The target is the plasmid mobilization relaxosome protein MobC from Streptococcus, possibly a single domain of it.

Target sequence: MKTENDNRSRPILKRFFVNEEEEQLIEEQKKRAGLDNFSTFARLMLTTGQVKVVHFEEVIALRKELNRIGVNINQIAKMVNTDEVVTVESVTYLNHQLELIEQHFTKLLEVMKKESRER

Starting binder, a 73-residue minibinder: NELIKSLAELFDFLEEVIEDIIDGKLSPEQEERLEELAEKLMKAVSGESEEIQEQIGKFLKKFFKFLDEFQNQ

Structure prediction before any mutation:
Amino acid sequence: MKTENDNRSRPILKRFFVNEEEEQLIEEQKKRAGLDNFSTFARLMLTTGQVKVVHFEEVIALRKELNRIGVNINQIAKMVNTDEVVTVESVTYLNHQLELIEQHFTKLLEVMKKESRER
Amino acid sequence: NELIKSLAELFDFLEEVIEDIIDGKLSPEQEERLEELAEKLMKAVSGESEEIQEQIGKFLKKFFKFLDEFQNQ
């Protein structure tokens, strides 16, 4: 066991735990980079990349919210197709959804600008 | 209803390209598509109440401002 580590060109082990969402994102990034070997991918990202940790969580939250809004828009479309009338309730609900999206974009931009200044 | 259909198309495309938007990597073709969807939405809203037209217009104006900010850094 020690002999095998002593003969390696890279004898230092790095490890970390991820959750399911993080695992999916890591696998997607590896696939996008065209790399099959995780160690090669991880070394390139860690030695040449920049930390955008705050963007990562905010992007996940924004993606979840966009999906939720998309589902709600489809439900409104089903109701409108049945009655062919845009109701006051539908407009109010739509306006609230648009405001939530604006709040998410604003928050994300603030976080990105804050990180750019703190280098 | 054309308003709801236009909104659904816009938000489906937003979900598809949101990461490209945030990374400032939106292609000219993707940006043109967003502008087409926004124009389609504005046409669809022209037959609605003035309140609806104002709300959609304000959203689109603010959205493209966010888009511009993401593309610049």

Nothing here was measured in a laboratory: the structures are computed, and each effect was called from a structure prediction model's own score for the interface.

The first round made two replacements in the starting design, which served as the first parent, the best design so far. Both were in the binder's helix 3: p.Gln55Arg and p.Phe63Leu. Gln55 had packed on the target's Asn95, and Phe63 on its Phe105. The pair scored above the parent and became the new parent. Arg55 kept Asn95, added a hydrogen bond to it, packed on Leu98 and formed a salt bridge with Glu102, while Leu63 still packed on Phe105. Arginine's positive charge opposite the target's glutamate probably helped, though the two replacements were never separated.

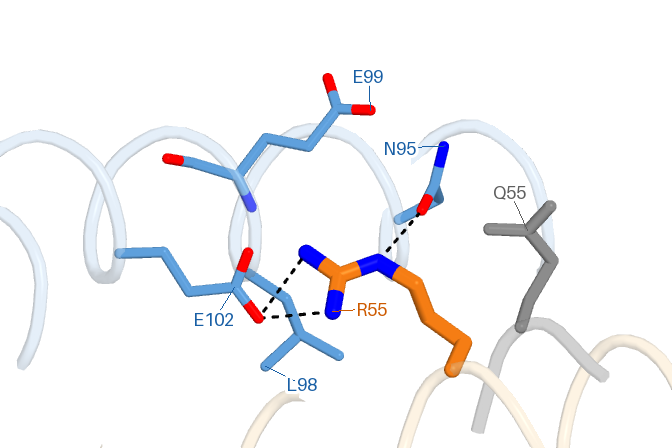
Close-up of p.Gln55Arg, with the old side chain in gray, the new one in orange and the target's Asn95, Leu98, Glu99 and Glu102 in blue. The close-ups each come from a single predicted structure, whose polar contacts are dashed; the discussion ignores those that don't recur across predictions.

The next round combined p.Leu7Gly and p.Phe11Leu in helix 1 with p.Arg55Val and p.Phe59Tyr in helix 3. In the parent, Leu7 only grazed the target's Ile73. Phe11 packed on Leu66, Ile69, Leu98 and Ile101, Arg55 held Asn95 and Glu102, and Phe59 lay against Leu98, Ile101 and Glu102. The foursome scored far below the parent, which was kept. The model no longer placed these residues with confidence, so there are no new contacts to read. Valine cannot replace arginine's charge, which may be part of the loss, but the four effects cannot be told apart.

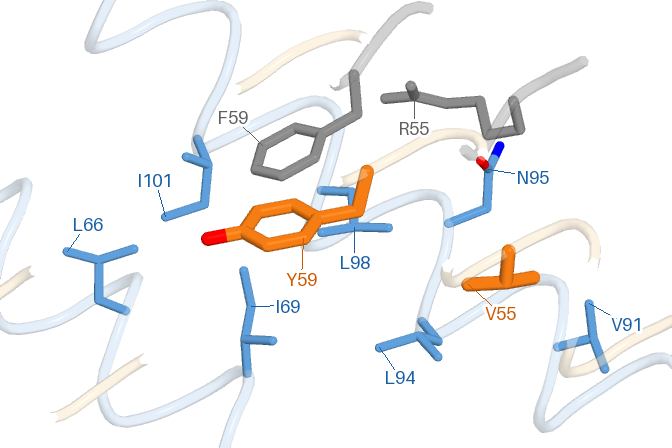
Close-up of p.Phe59Tyr and p.Arg55Val beside the target's Leu66, Ile69, Val91, Leu94, Asn95, Leu98 and Ile101.

Round three paired p.Glu15Ala in helix 1 with p.Lys58Leu in helix 3. Glu15 packed on the target's Leu66, and its backbone hydrogen-bonded to Arg63; Lys58 had no steady contact. The result scored level with the parent, which stayed in place. Ala15 only brushed Arg63, Leu66 and Asn67, Leu58 still touched nothing steadily, and the binder's Phe11 gained Ile73. The glutamate side chain may have added little here, unless two small effects cancelled.

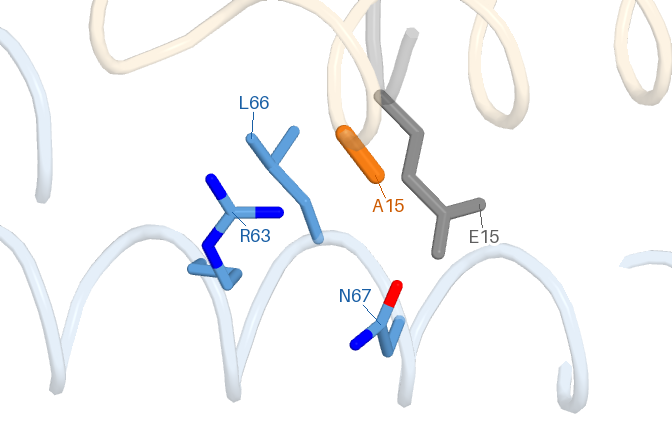
Close-up of p.Glu15Ala beside the target's Arg63, Leu66 and Asn67.

A single replacement followed in helix 1, p.Ile18Phe. Ile18 had packed on the target's Leu62, Arg63, Leu66 and Phe105. The variant scored above the parent and took its place. The whole pose shifted: Phe18 now packed on Val59, Leu62 and Arg63, Phe11 gained Ile73, and Phe66 gained Leu62, while Lys62 gave up a salt bridge with Glu102. The larger aromatic ring offers more nonpolar surface to this greasy patch, a likely reason for the gain.

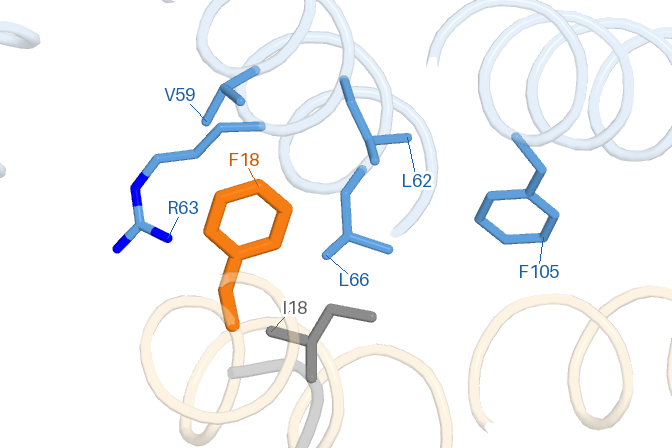
Close-up of p.Ile18Phe beside the target's Val59, Leu62, Arg63, Leu66 and Phe105.

Round five changed only p.Phe70Leu, near the end of helix 3, where Phe70 had packed on the target's Leu108, Leu109 and Met112. It scored above the parent and was carried forward. Leu70 packed on Leu109 and Met112 but not on Leu108. Fewer contacts with a better score is a result the contacts do not explain.

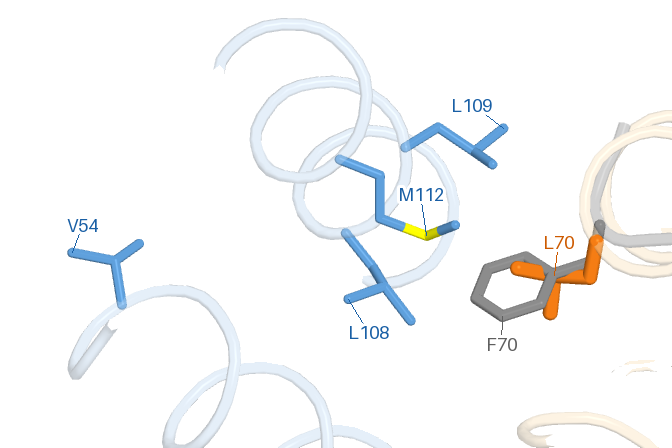
Close-up of p.Phe70Leu beside the target's Val54, Leu108, Leu109 and Met112.

Two helix 3 positions changed next, with p.Phe59Lys and p.Leu70Trp. Phe59 had packed on the target's Leu98, Ile101, Glu102 and Phe105, and Leu70 on Leu109 and Met112. This pair scored far below the parent, which was retained. Lys59 packed on Leu98 and Glu99 and made a salt bridge with Glu102, but Arg55 lost its own salt bridge there, along with its hydrogen bond to Asn95. Trp70 packed on Leu108 and Met112, and Ile56 gained Val91, Leu94 and Asn95. One plausible cause is that a charged lysine is a poor substitute for an aromatic ring among nonpolar residues, though tryptophan may share the blame.

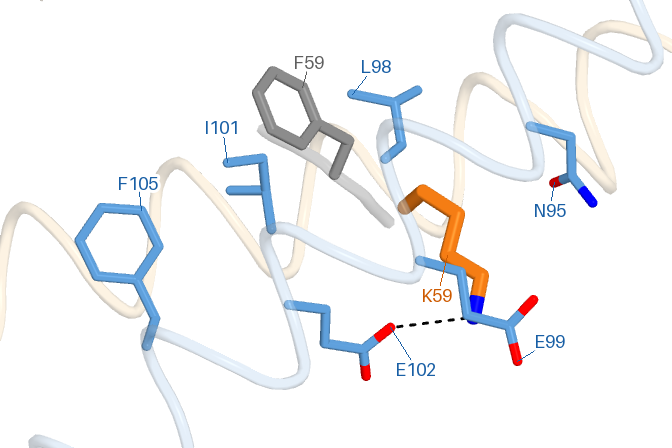
Close-up of p.Phe59Lys beside the target's Asn95, Leu98, Glu99, Ile101, Glu102 and Phe105.

Round seven brought p.Leu7Ile in helix 1 together with p.Leu63Thr and p.Leu70Phe in helix 3, the last restoring the starting residue. Leu7 had packed on the target's Ile73 and Leu94, Leu63 on Phe105, and Leu70 on Leu109 and Met112. The trio scored below the parent, which did not change. Ile7 and Thr63 kept their partners, Phe70 exchanged Leu109 for Leu108, and Phe59 lost Phe105. Threonine's polarity suits Phe105 less well than leucine does, but phenylalanine at 70 had also scored lower in the earlier single comparison.

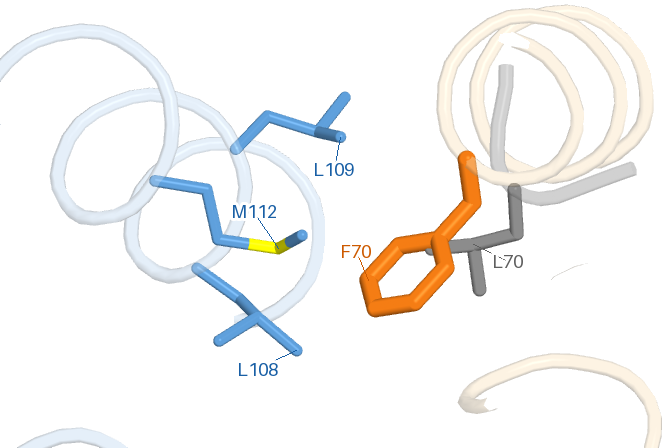
Close-up of p.Leu70Phe beside the target's Leu108, Leu109 and Met112.

The following round joined p.Asp12Tyr in helix 1 to p.Ile52Tyr and p.Phe59Leu in helix 3. Asp12 had merely skimmed the target's Asn74, Ile52 packed on Val91, and Phe59 covered Leu98, Ile101, Glu102 and Phe105. Together they scored far below the parent, and none was kept. No replaced residue had a reliable modelled position afterward. Two bulky tyrosines may have been hard to accommodate, but the contacts cannot say which replacement did the harm.

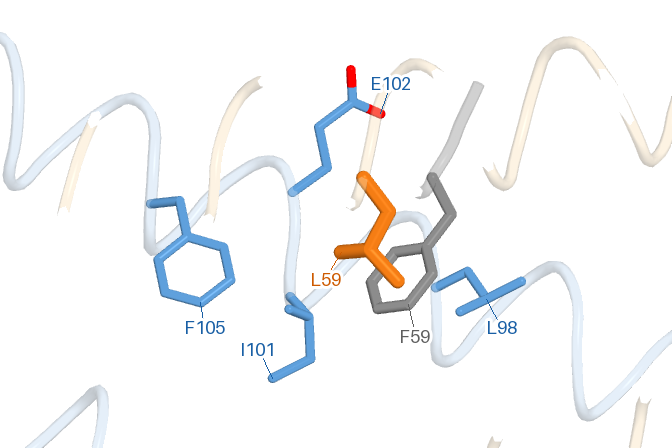
Close-up of p.Phe59Leu beside the target's Leu98, Ile101, Glu102 and Phe105.

Round nine tested p.Phe66Met alone. This helix 3 phenylalanine had packed on the target's Leu62, Phe105, Leu108 and Leu109. The variant scored far below the parent, which remained. Met66 held only Phe105 and Leu109, and Ile22 lost Val59, while the backbone of Glu16 gained a hydrogen bond to the target's Arg32. In this setting, the lost nonpolar contact with Leu62 and Leu108 is a reasonable explanation.

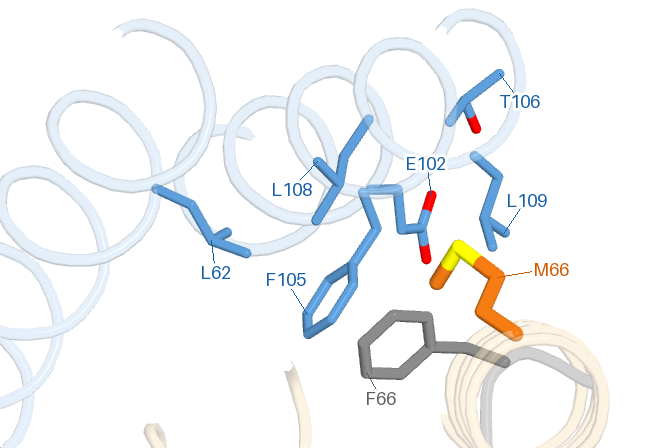
Close-up of p.Phe66Met beside the target's Leu62, Glu102, Phe105, Thr106, Leu108 and Leu109.

Next came p.Glu15Gln in helix 1 with p.Lys62Gly and p.Leu63Phe in helix 3, the last again restoring a starting residue. Glu15 had packed on the target's Asn67, Lys62 on Glu102 and Leu63 on Phe105. The set scored below the parent and was dropped. Gln15 moved to Leu66, Gly62 touched nothing steadily, and Phe63 stayed on Phe105. Glycine has no side chain and tends to loosen helices, so it is a suspect, not a proven cause.

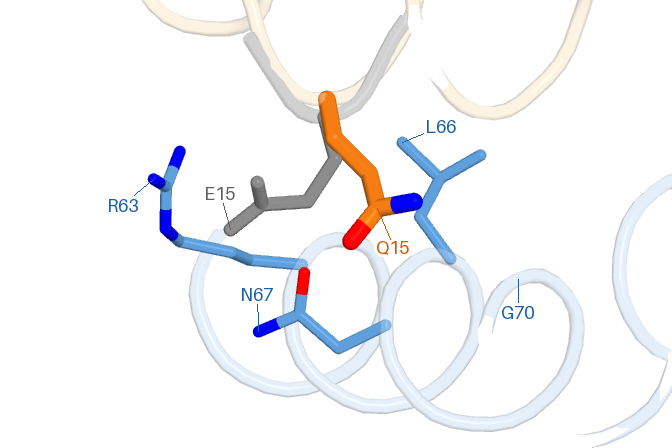
Close-up of p.Glu15Gln beside the target's Arg63, Leu66, Asn67 and Gly70.

Round eleven made p.Leu3Met in helix 1 and p.Ile52Phe and p.Lys65Glu in helix 3. Only Ile52 had a steady contact, packing on the target's Val91. The combination scored above the parent, and all three replacements were carried forward. Phe52 packed on Val91 and Asn95, while Met3 and Glu65 still had no steady partner. Elsewhere Leu14 lost Leu66, Glu15 lost Asn67, and Arg55 lost its hydrogen bond to Asn95. The wider reach of the phenylalanine is the likeliest help, though it was not tested alone.

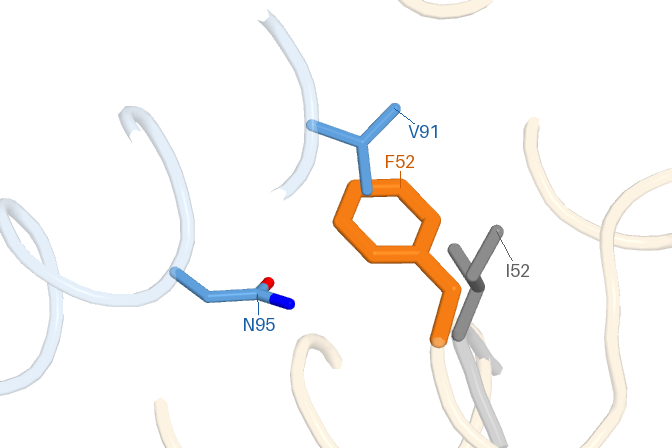
Close-up of p.Ile52Phe beside the target's Val91 and Asn95.

Four replacements came together in the next round: p.Ile4Val and p.Glu19Asp in helix 1, p.Phe59Met and p.Phe66Met in helix 3. Ile4 had packed on the target's Ile73, Ile76 and Ala77, and Glu19 made a salt bridge with Arg63. Phe59 covered Leu98, Ile101, Glu102 and Phe105; Phe66 covered Leu62, Phe105, Leu108 and Leu109. The group scored above the parent and became the new one. Val4 packed on Ile76, Ala77 and Val86, Asp19 kept the salt bridge, and Met59 held Leu98 and Phe105. Met66, far below when tried alone, this time kept Leu62 and Leu108 as well as Phe105. Met3 gained Leu94, Asp12 gained a hydrogen bond to Asn74, and Leu14 regained Leu66, while Gln73 lost Met112. Methionine's flexibility may have let it settle among these altered neighbors, but no single replacement can be credited.

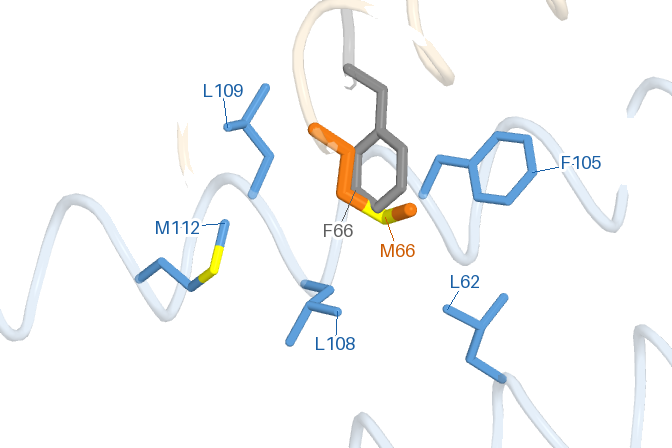
Close-up of p.Phe66Met beside the target's Leu62, Phe105, Leu108, Leu109 and Met112.

Round thirteen changed p.Lys62Ala alone, in helix 3, where the lysine had packed on the target's Glu102 and Phe105. It scored level with the parent, which stayed. Ala62 kept Phe105 and lost Glu102, which suggests that the lysine's longer, charged side chain contributed little here.

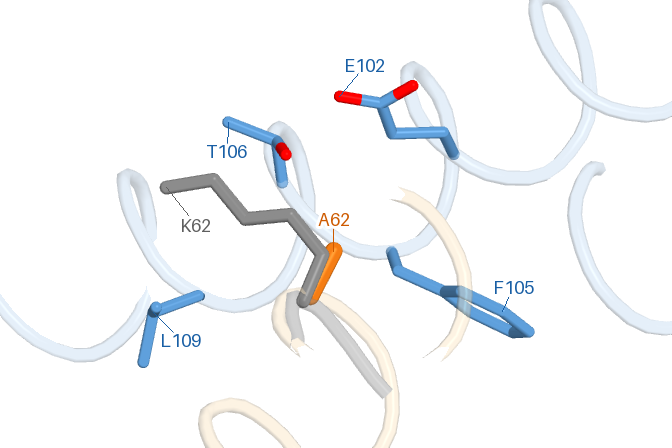
Close-up of p.Lys62Ala beside the target's Glu102, Phe105, Thr106 and Leu109.

Then p.Leu14His and p.Asp19Glu in helix 1 were joined by p.Glu48Tyr in a loop. Leu14 had packed on the target's Leu66, Asp19 bridged to Arg63, and Glu48 hardly met Val91. The three scored far below the parent and were not kept. His14 packed on Leu66 and Phe105, Glu19 preserved the salt bridge, and Tyr48 found no steady contact. Val4 lost Val86, Phe11 lost Leu98, and Ile22 traded Val59 for Leu108. Polar histidine in a nonpolar spot is one possible cause, but it was not isolated.

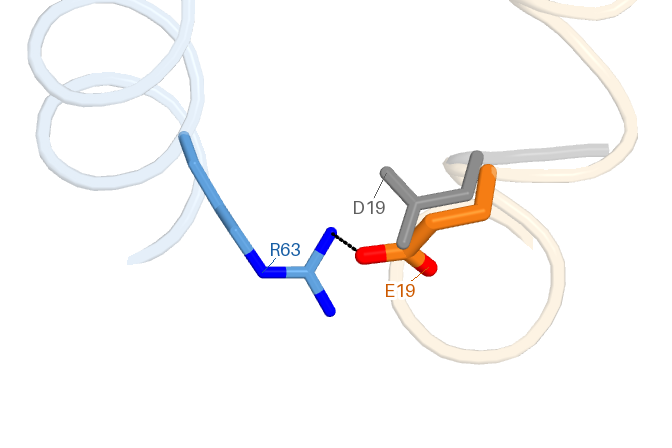
Close-up of p.Asp19Glu beside the target's Arg63, with the old binder laid onto the new pose.

Round fifteen was p.Phe11Ile alone. This helix 1 phenylalanine had packed on the target's Leu66, Ile69, Ile73, Leu98 and Ile101. The variant scored below the parent, which was kept. Ile11 reached only Ile69 and Ile73, although Leu7 gained Leu98. The smaller side chain probably covers too little of this broad nonpolar surface.

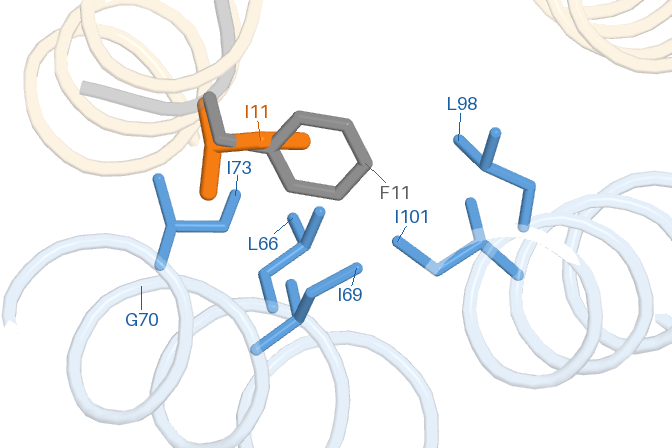
Close-up of p.Phe11Ile beside the target's Leu66, Ile69, Gly70, Ile73, Leu98 and Ile101.

At the binder's first residue, in a loop, p.Asn1Ser was tried by itself. Asn1 had packed on the target's Val86. The score was level with the parent's, and the parent stayed. Ser1 made only faint contact with Val80 and Val86, so this edge position appears to matter little to the prediction.

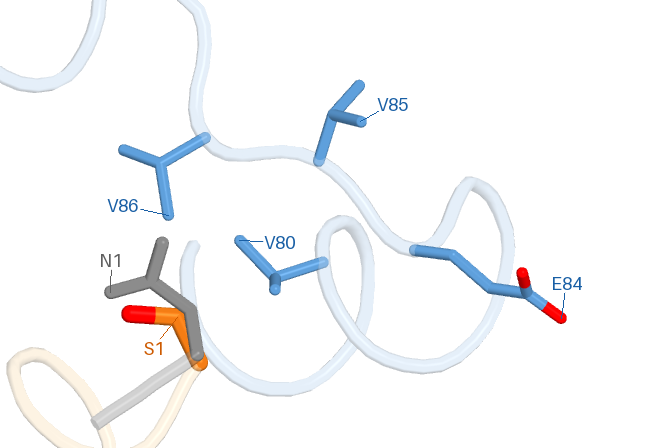
Close-up of p.Asn1Ser beside the target's Val80, Glu84, Val85 and Val86.

Round seventeen combined p.Val4His and p.Asp12Thr in helix 1 with p.Ile56Leu and p.Leu63Ala in helix 3. Val4 had packed on the target's Ile76, Ala77 and Val86, Asp12 hydrogen-bonded to Asn74, Ile56 packed on Leu98, and Leu63 on Phe105. The four scored far below the parent, which was left unchanged. None of them kept a dependable modelled position. Histidine is more polar than valine and may sit poorly among nonpolar residues, but the blame cannot be divided.

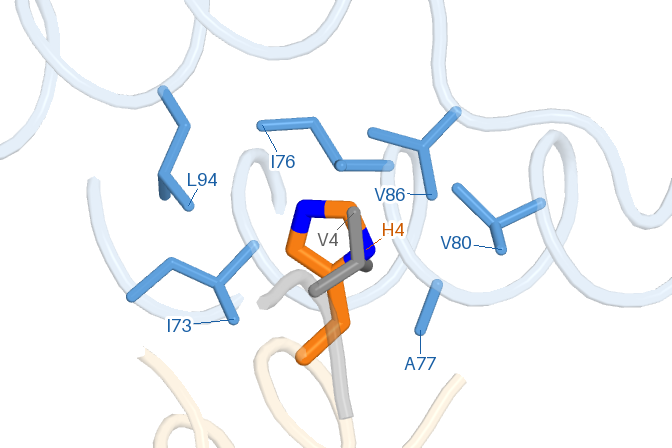
Close-up of p.Val4His beside the target's Ile73, Ile76, Ala77, Val80, Val86 and Leu94.

The best design overall was therefore the one from round twelve, which scored far above the starting design.

Final binder sequence: NEMVKSLAELFDFLEEVFDDIIDGKLSPEQEERLEELAEKLMKAVSGESEEFQERIGKMLKKLFEMLDELQNQ

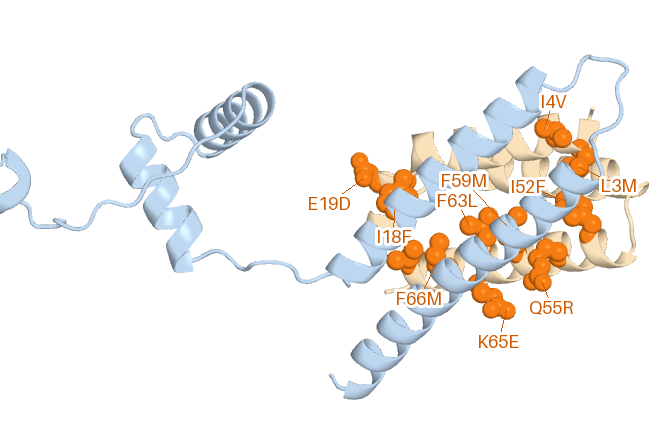
The whole final complex, with the target in pale blue, the binder in pale orange and the side chains that differ from the start as orange spheres.

What the predictions favor for this target is a two-helix, mostly nonpolar face with charges at chosen points. In helix 1, the clearest evidence is for phenylalanine at 11 and 18, each supported by a single replacement against isoleucine. Position 4 appears to want a small nonpolar residue such as valine, and position 14 leucine, though the histidines tried there came in groups. An acid at 19 faces the target's Arg63, and aspartate and glutamate both made that salt bridge.

In helix 3, arginine at 55 suits Asn95 and Glu102, and phenylalanine at 52 suits Val91 and Asn95, both with the doubt that comes from combined rounds. Leucine at 70 was favored over phenylalanine in a direct test. Leucine at 63 belongs to the best design, but its own effect was never isolated. Positions 59 and 66 need nonpolar bulk that fits its neighbors: methionine at 66 scored far below in one setting and was part of a gain in another. Positions 1 and 62 tolerated serine and alanine, and 15 probably tolerates alanine.

The predictions advise against shrinking Phe11, and more tentatively against putting lysine at 59 or polar side chains at 4 and 14. They also suggest retesting a replacement whenever its surroundings change.